User: The target is a toxin glutamine deamidase domain-containing protein from Bacteroides.

Target sequence: MRTGIRLRLRGWDITAKGNVAGSKLEYLSNGRAFEVWKNTDGTPAQHISINSWLAHKGYLKMTPKRYMEYFNEVCKEEGVYELCIGWKSGGGHATILQRFADGELRYIEPQSDNSAGSGMEWKDVKYLCEIGAATSHNCRGVLRIDNKLFDVSFLDIFDT

Starting minibinder: RMSRRELRRRIEDLDEVLDILREELRRASSSSSSSSSSSRRSSSSDLSKMNKDFLEFLIYIVQFLKEVLEDRLFS

This is the structural model for those sequences.
Amino acid sequence: MRTGIRLRLRGWDITAKGNVAGSKLEYLSNGRAFEVWKNTDGTPAQHISINSWLAHKGYLKMTPKRYMEYFNEVCKEEGVYELCIGWKSGGGHATILQRFADGELRYIEPQSDNSAGSGMEWKDVKYLCEIGAATSHNCRGVLRIDNKLFDVSFLDIFDT
Amino acid sequence: RMSRRELRRRIEDLDEVLDILREELRRASSSSSSSSSSSRRSSSSDLSKMNKDFLEFLIYIVQFLKEVLEDRLFS
């Protein structure tokens, strides 16, 4: 049995019940790993929420087609994007999307050895849309990170 | 688009972040060696593994981003 490094989908019994409630680690482990990034002017980076996007479109529910529409709108520019998904069952998943200059969007799994979706093809993003539409509560979203700064002050959480 | 000077600065900054993250991962790995406070199978063990997994995730993202920026600089 191989174990890869995957955030929050396979791991320990880390639940949304908050054994470390209110800590930065709990906050990030719930698929909110956007807080490590800041804008170049030092202000907090703001992701584009899936739920806010659905509301703006007037969509009552997510579907795989609408999920792909979301990616094509919010990941339009060539760049690197962090995607955080919150699961209906609790926990979450964080991964990378890359938009190439030719318009291709690829799903990039952080642990590449045996992970589904690390195939670097846009059809892996389509499969991600199917899973996300079926199983997520859509409270997370996408942040473009190739134009952000890493907030080194966040690393203070590791001093404990 | 970032200028070449901005790209170099961003790559250098990401290198510094990687050094910090890798040091934190080394510390987390060393403190989880087999020294024997095993009588307390508590949530602190779970937090240590979660910290290591999250540090590895951050290292992956920052390394990946650095490589993307390097490709832009040298293309």

All structures and outcomes here are computed, and none is measured.

What do F54->L and L65->N do in the binder's second helix?

Model: Together they are predicted to be harmless, with no gain, so the start remains the working design. In a different pose, L54 meets target L25 and L28 instead of A33 and F158. N65 keeps target W37 but trades V80, I145 and D146 for L149, F150 and backbone hydrogen bonds to K148 and F150.

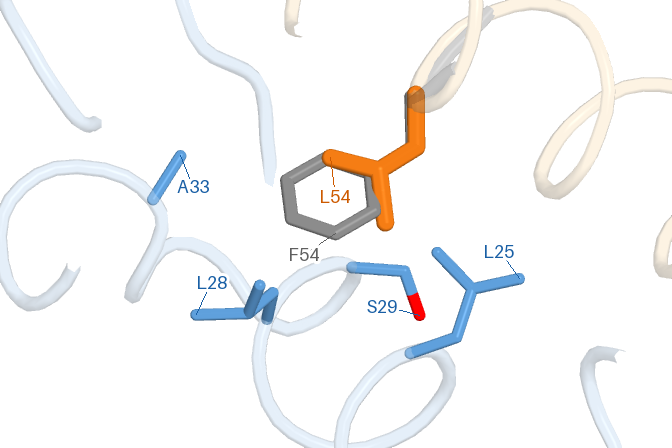
F54->L near target L25, L28, S29 and A33, with the old binder overlaid on the new pose (old side chain gray, new orange, target blue). In every panel, a dashed line is a polar contact in that particular model; the text counts only contacts that most of the models share.

User: What about V17->W in the first helix, with F57->L in the second?

Model: Predicted binding is weaker, and both are dropped. The pose shifts, and W17 adds target V152 to its F150 contact, while L57 keeps A94 but loses L7 and P110. Either change could be responsible.

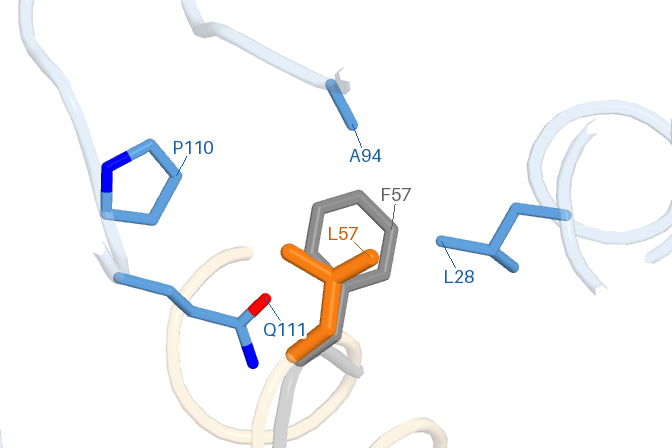
F57->L near target A94, P110 and Q111, with the old binder overlaid.

User: And L55->M, Y60->G and L69->F, all in the second helix?

Model: The predicted effect is neutral, so none is kept. M55 still touches target F158, and F69 settles against D146. Glycine gives up Y60's packing on target I96, E109 and P110 and its backbone hydrogen bond, which new contacts in the shifted pose may offset.

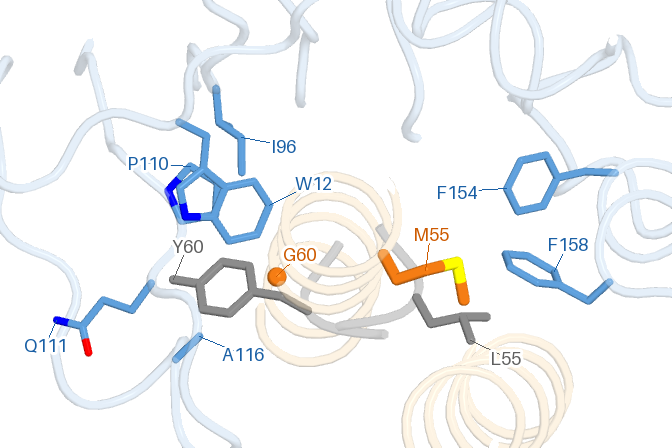
Y60->G and L55->M with target I96, P110 and F158.

User: How does S34->R in the loop fare with N51->Q and F57->I in the second helix?

Model: This mutant is predicted to improve binding and becomes the working design. Position 34 has no stable contact before or after. As the pose adjusts, Q51 lies against target G22 and L25 instead of F158, and I57 keeps P110 while exchanging L7 and A94 for Q111. The helix may sit better this way, but no single change can be credited.

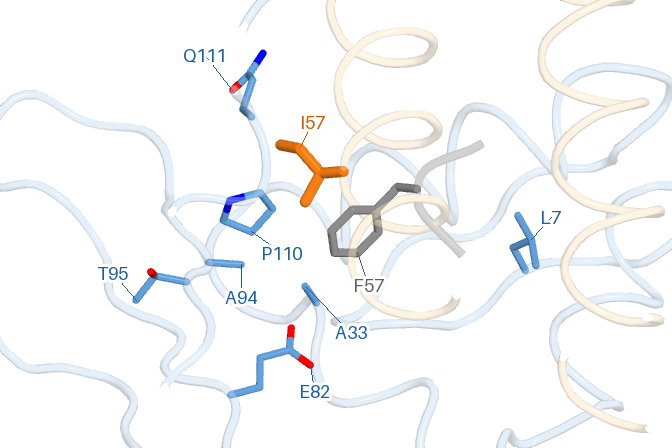
F57->I with target L7, A94, P110 and Q111.

User: What if V17->W is paired with V62->W in the second helix?

Model: Predicted binding is much weaker, so neither stays. W17 moves from target F150 to V152 and L155, and W62 adds L155 to W37 and F150. Two large rings may crowd this hydrophobic patch, since the binder shifts and its F54 loses target A33.

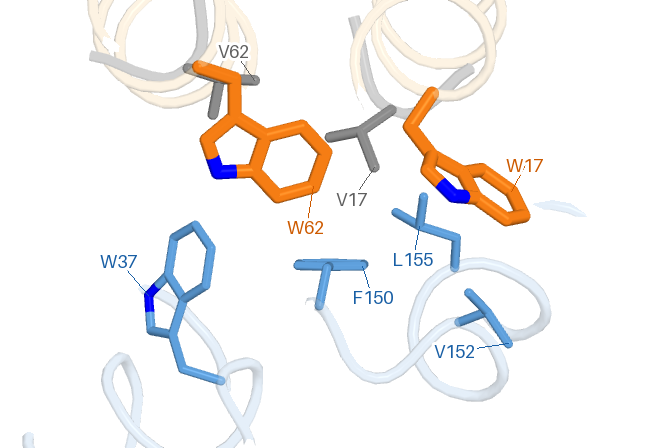
V17->W and V62->W with target W37, F150, V152 and L155.

User: Next is I20->V in the first helix, with L65->V and R72->W in the second.

Model: These are predicted to be harmless but are not adopted. V20 keeps target L155 and adds R2. The shorter V65 holds I145 but loses W37, V80 and D146. W72 replaces the salt bridge to target D146 with packing on E78, G79 and D146, so that charge pair looks dispensable.

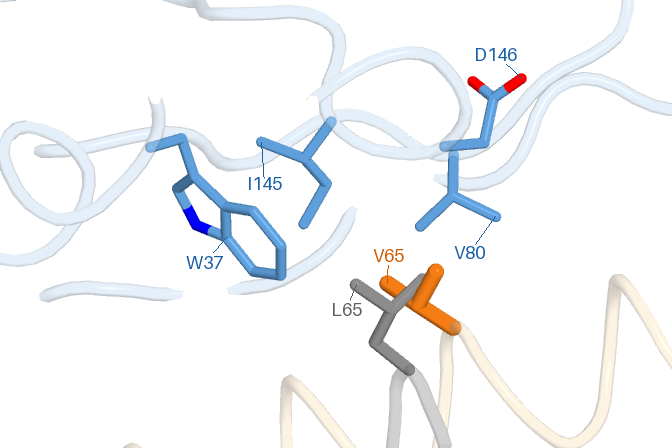
L65->V with target W37, V80, I145 and D146.

User: What about F54->Q with F64->Y, also in the second helix?

Model: Predicted binding is about the same, and the working design stands. Q54 keeps target L28 but loses L25, S29 and A33. Y64 retains V80, I96 and I108, leaves M120 and W122, and hydrogen-bonds to Q98. A loss and a gain may be cancelling.

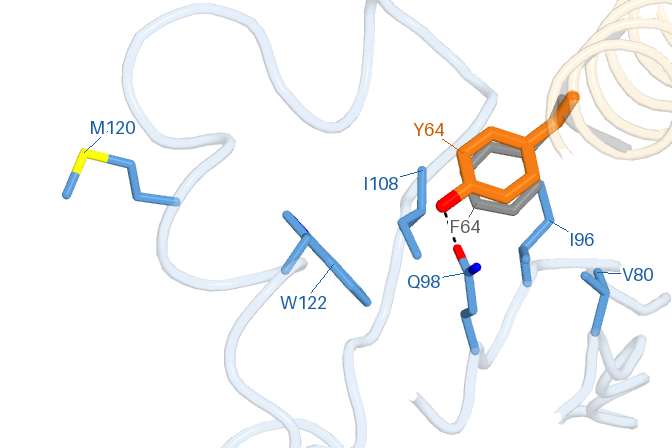
F64->Y with target V80, I96, Q98 and I108.

User: And L47->P in the loop with L58->K in the second helix?

Model: The pair is computed to be unfavorable and is discarded. Neither residue at 47 makes a lasting contact. K58 trades target V36 and F154 for F150, a salt bridge to E82 and a hydrogen bond to the A33 backbone. These may not repay the cost of burying a charge, though proline could also disturb the loop.

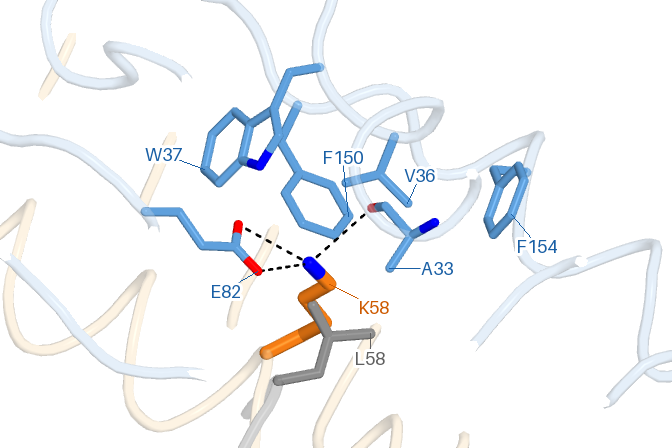
L58->K with target A33, V36, E82 and F154.

User: What does I57->V do alongside V62->W?

Model: The predicted effect is strongly negative, so both are dropped. V57 still meets target P110 and Q111, and W62 still meets W37 and F150, but the binder shifts and loses E26, A33 and V36. Both mutants with W62 fare badly, suggesting too little room for it.

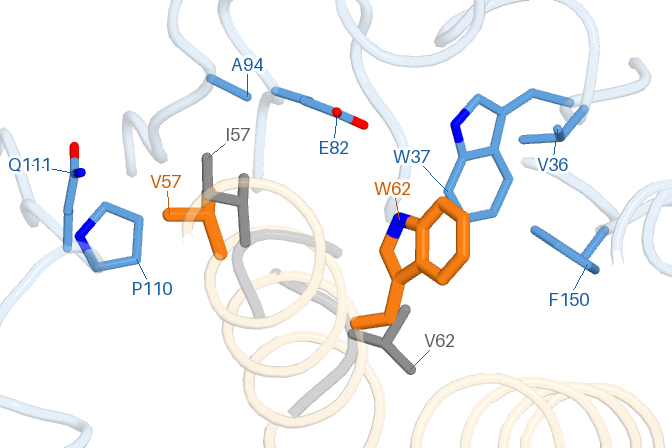
I57->V and V62->W with target W37, P110, Q111 and F150.

User: How about M50->N in the second helix with F64->Y?

Model: This pair is predicted to be helpful and joins the working design. N50 hydrogen-bonds to target E26, where methionine only packed, and binder Q51 now bonds to it too. Amides suit that carboxylate, while the Y64 hydroxyl again reaches target Q98. Neither change appears alone, so the credit is shared.

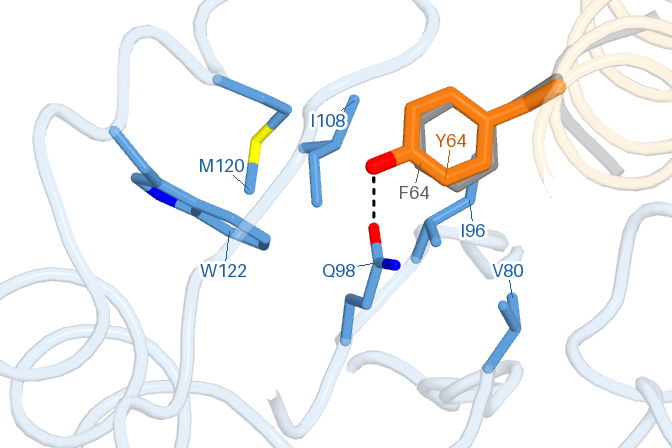
F64->Y with target V80, I96, Q98 and I108.

User: What follows from L47->F and I57->Y?

Model: They are predicted to impair binding and are not kept. F47 loses leucine's packing on target A21 and L25. Y57 adds A33, A94 and a hydrogen bond to E82, but the pose shifts and binder L21 leaves target L155 and F158. Extra local contacts may come at the expense of the overall fit.

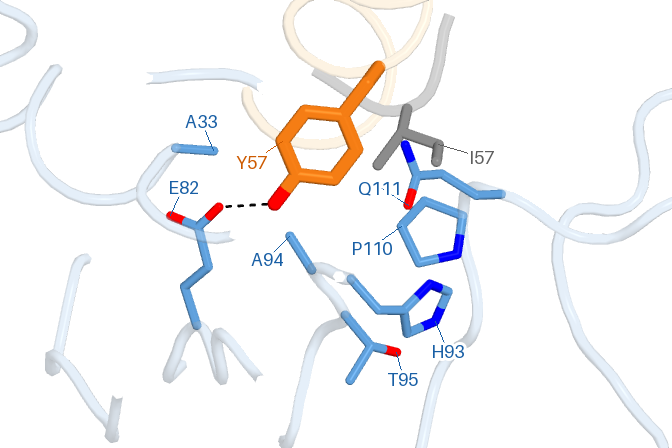
I57->Y with target A33, E82, A94 and P110.

User: And M2->L near the binder's N-terminus, with Y60->F and L69->F?

Model: The predicted effect is neutral, and nothing carries forward. Position 2 only grazes target D146 either way, while F69 rests against it. F60 covers target I96, I108 and P110 just as tyrosine does, so the hydroxyl seems unnecessary.

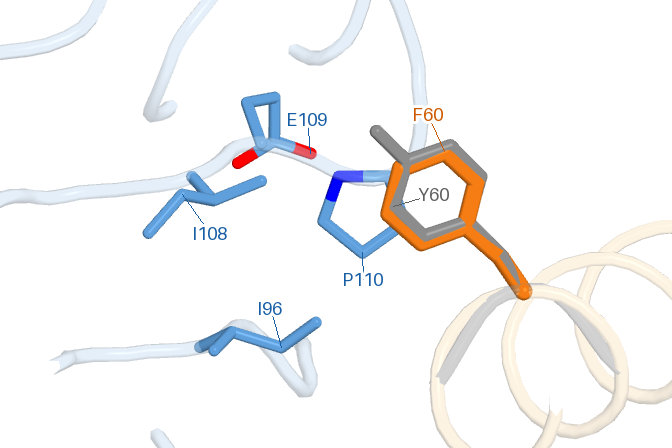
Y60->F with target I96, I108 and P110.

User: What about R10->Q and E24->V in the first helix, plus I57->Q?

Model: They are predicted to be harmless, leaving the working design as it is. Q10 keeps target L149 and bonds to the K148 backbone, and V24 adds I14 to F158. Q57 gains hydrogen bonds to target H93, Q111 and the A94 backbone, but the shifted binder loses packing elsewhere.

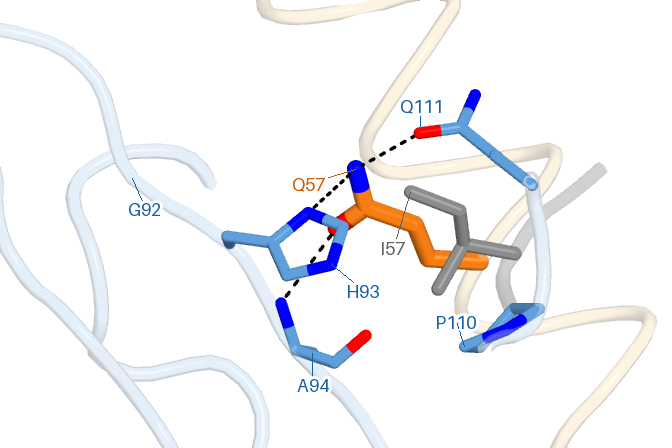
I57->Q with target H93, A94, P110 and Q111.

User: And I57->Q with just L69->F?

Model: Predicted binding is essentially unchanged, so neither is adopted. Q57 keeps target P110 and Q111 and bonds to H93 and the A94 backbone. F69 gains packing on target D146 as binder R72 loses it.

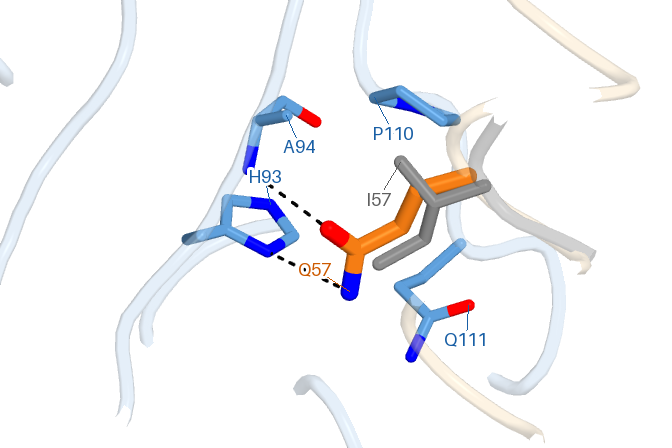
I57->Q beside target H93, A94, P110 and Q111.

User: What happens with I61->S, L65->G and L69->A along the second helix?

Model: This mutant is predicted to be very harmful and is dropped. The binder cannot be placed reliably, so its new contacts are unknown. I61 lay against target E82, A94, I96 and P110, and L65 against W37, V80, I145 and D146, while L69 only brushed D146. Shrinking them probably empties the interface's hydrophobic center, and glycine may loosen the helix.

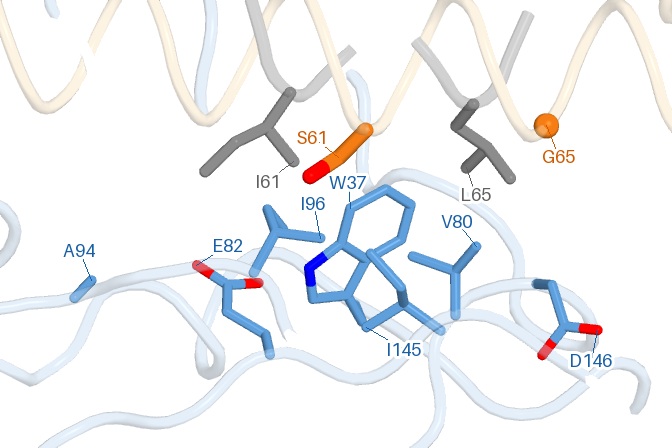
I61->S and L65->G with target W37, V80, I96 and I145.

User: How about L21->Y in the first helix, D46->Q in the loop, and L69->K?

Model: The computed effect is neutral, and none is retained. Y21 keeps target L155, swaps F158 for F150 and I157, and bonds to the F154 backbone. K69 bonds to the target's D146 backbone. Possibly offsetting this, Q46 loses a hydrogen bond to target N19, and binder Q51 loses its bond to E26 in the shifted pose.

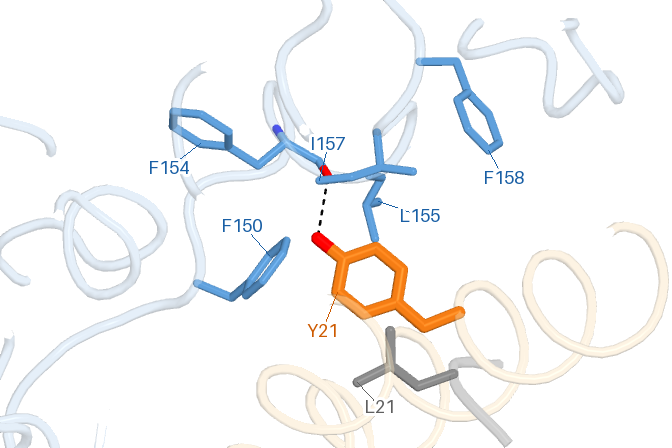
L21->Y with target F150, L155, I157 and F158.

User: And E24->D, L55->S and L65->R?

Model: Predicted binding is far weaker, with no trustworthy pose, so all are discarded. E24 rested on target F158, and L55 only skimmed L25 and F158. A plausible cause is the large, charged arginine among target W37, V80 and I145, where smaller, uncharged asparagine and valine are tolerated, but it is not isolated.

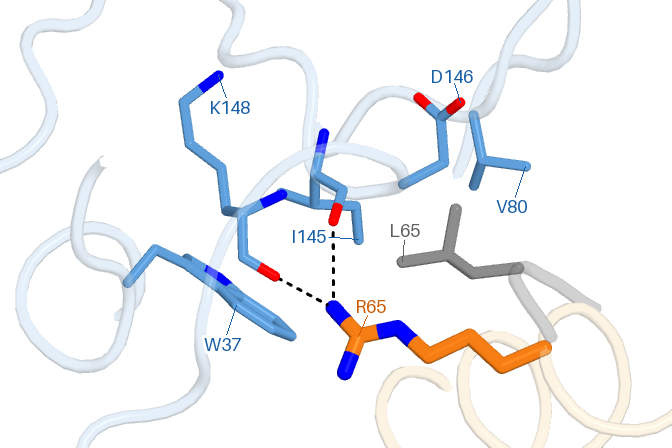
L65->R with target W37, V80 and I145.

User: What do M2->L and I57->Q do together?

Model: They are predicted to be harmless, and the working design stays. L2 loses a faint contact with target D146. Q57 trades target P110 for H93 and a bond to the A94 backbone. Its polar contacts again bring no net gain, perhaps because they only replace bonds to water.

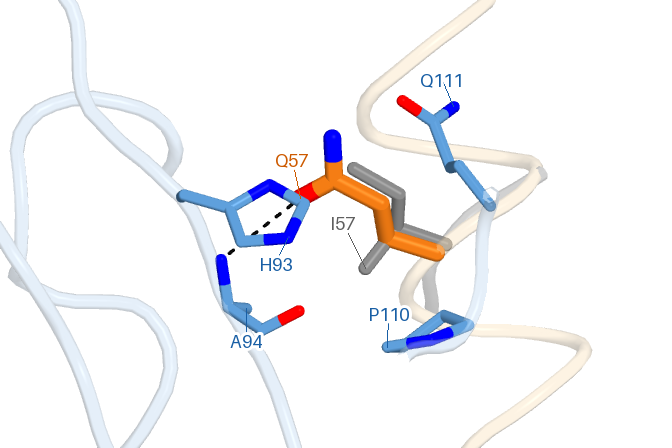
I57->Q near target H93, A94, P110 and Q111.

User: What about R10->F, Q51->N and R72->K?

Model: The set is computed to be strongly unfavorable and is dropped. The pose shifts, and F10 loses target L149. The shorter N51 leaves G22, L25 and E26 for target L9, and K72 loses the D146 salt bridge. Since other replacements at 10 and 72 are tolerated, lost reach at 51 is a suspect, though the changes cannot be separated.

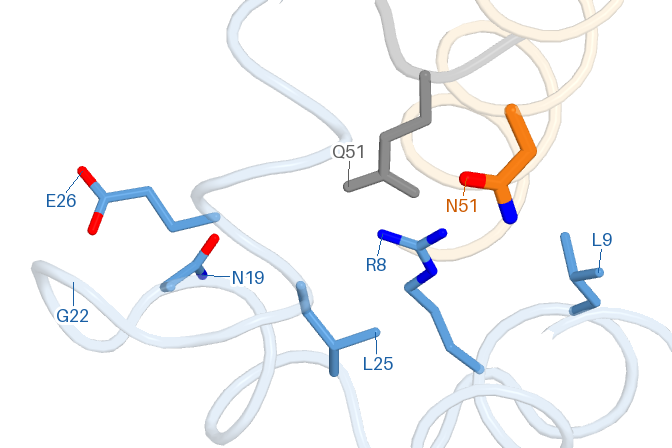
Q51->N with target L9, G22, L25 and E26.

User: Which design is best overall, and what does this target want?

Model: The best carries S34->R, M50->N, N51->Q, F57->I and F64->Y. Its predicted binding is much stronger than the start's, with a confidently modelled interface.

Final sequence: RMSRRELRRRIEDLDEVLDILREELRRASSSSSRSSSSSRRSSSSDLSKNQKDFLEILIYIVQYLKEVLEDRLFS

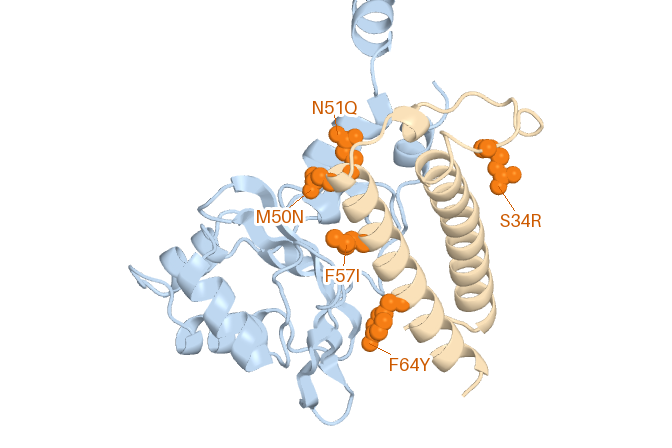
The final complex, with the target pale blue, the binder pale orange and changed side chains as orange spheres.

The predictions favor a second helix with medium-sized hydrophobic residues at its center: I61 against target A94, I96 and P110, L65 against W37, V80 and I145, a compact V62 beside W37 and F150, and leucine at 58. Binder V17, I20 and L21 add nonpolar cover around target F150, L155 and F158.

Around that center, they favor amides at binder 50 and 51 facing target E26, and tyrosine at 64 reaching Q98. Isoleucine or glutamine suits 57. Rings at 54 and 60 pack well but appear replaceable, and 2 and 69 seem permissive.

The patterns to avoid, all inferred from combined changes, are tryptophan at binder 17 or 62, positive charge at 58 or 65, tyrosine at 57, shortening Q51, and stripping 61 and 65 together.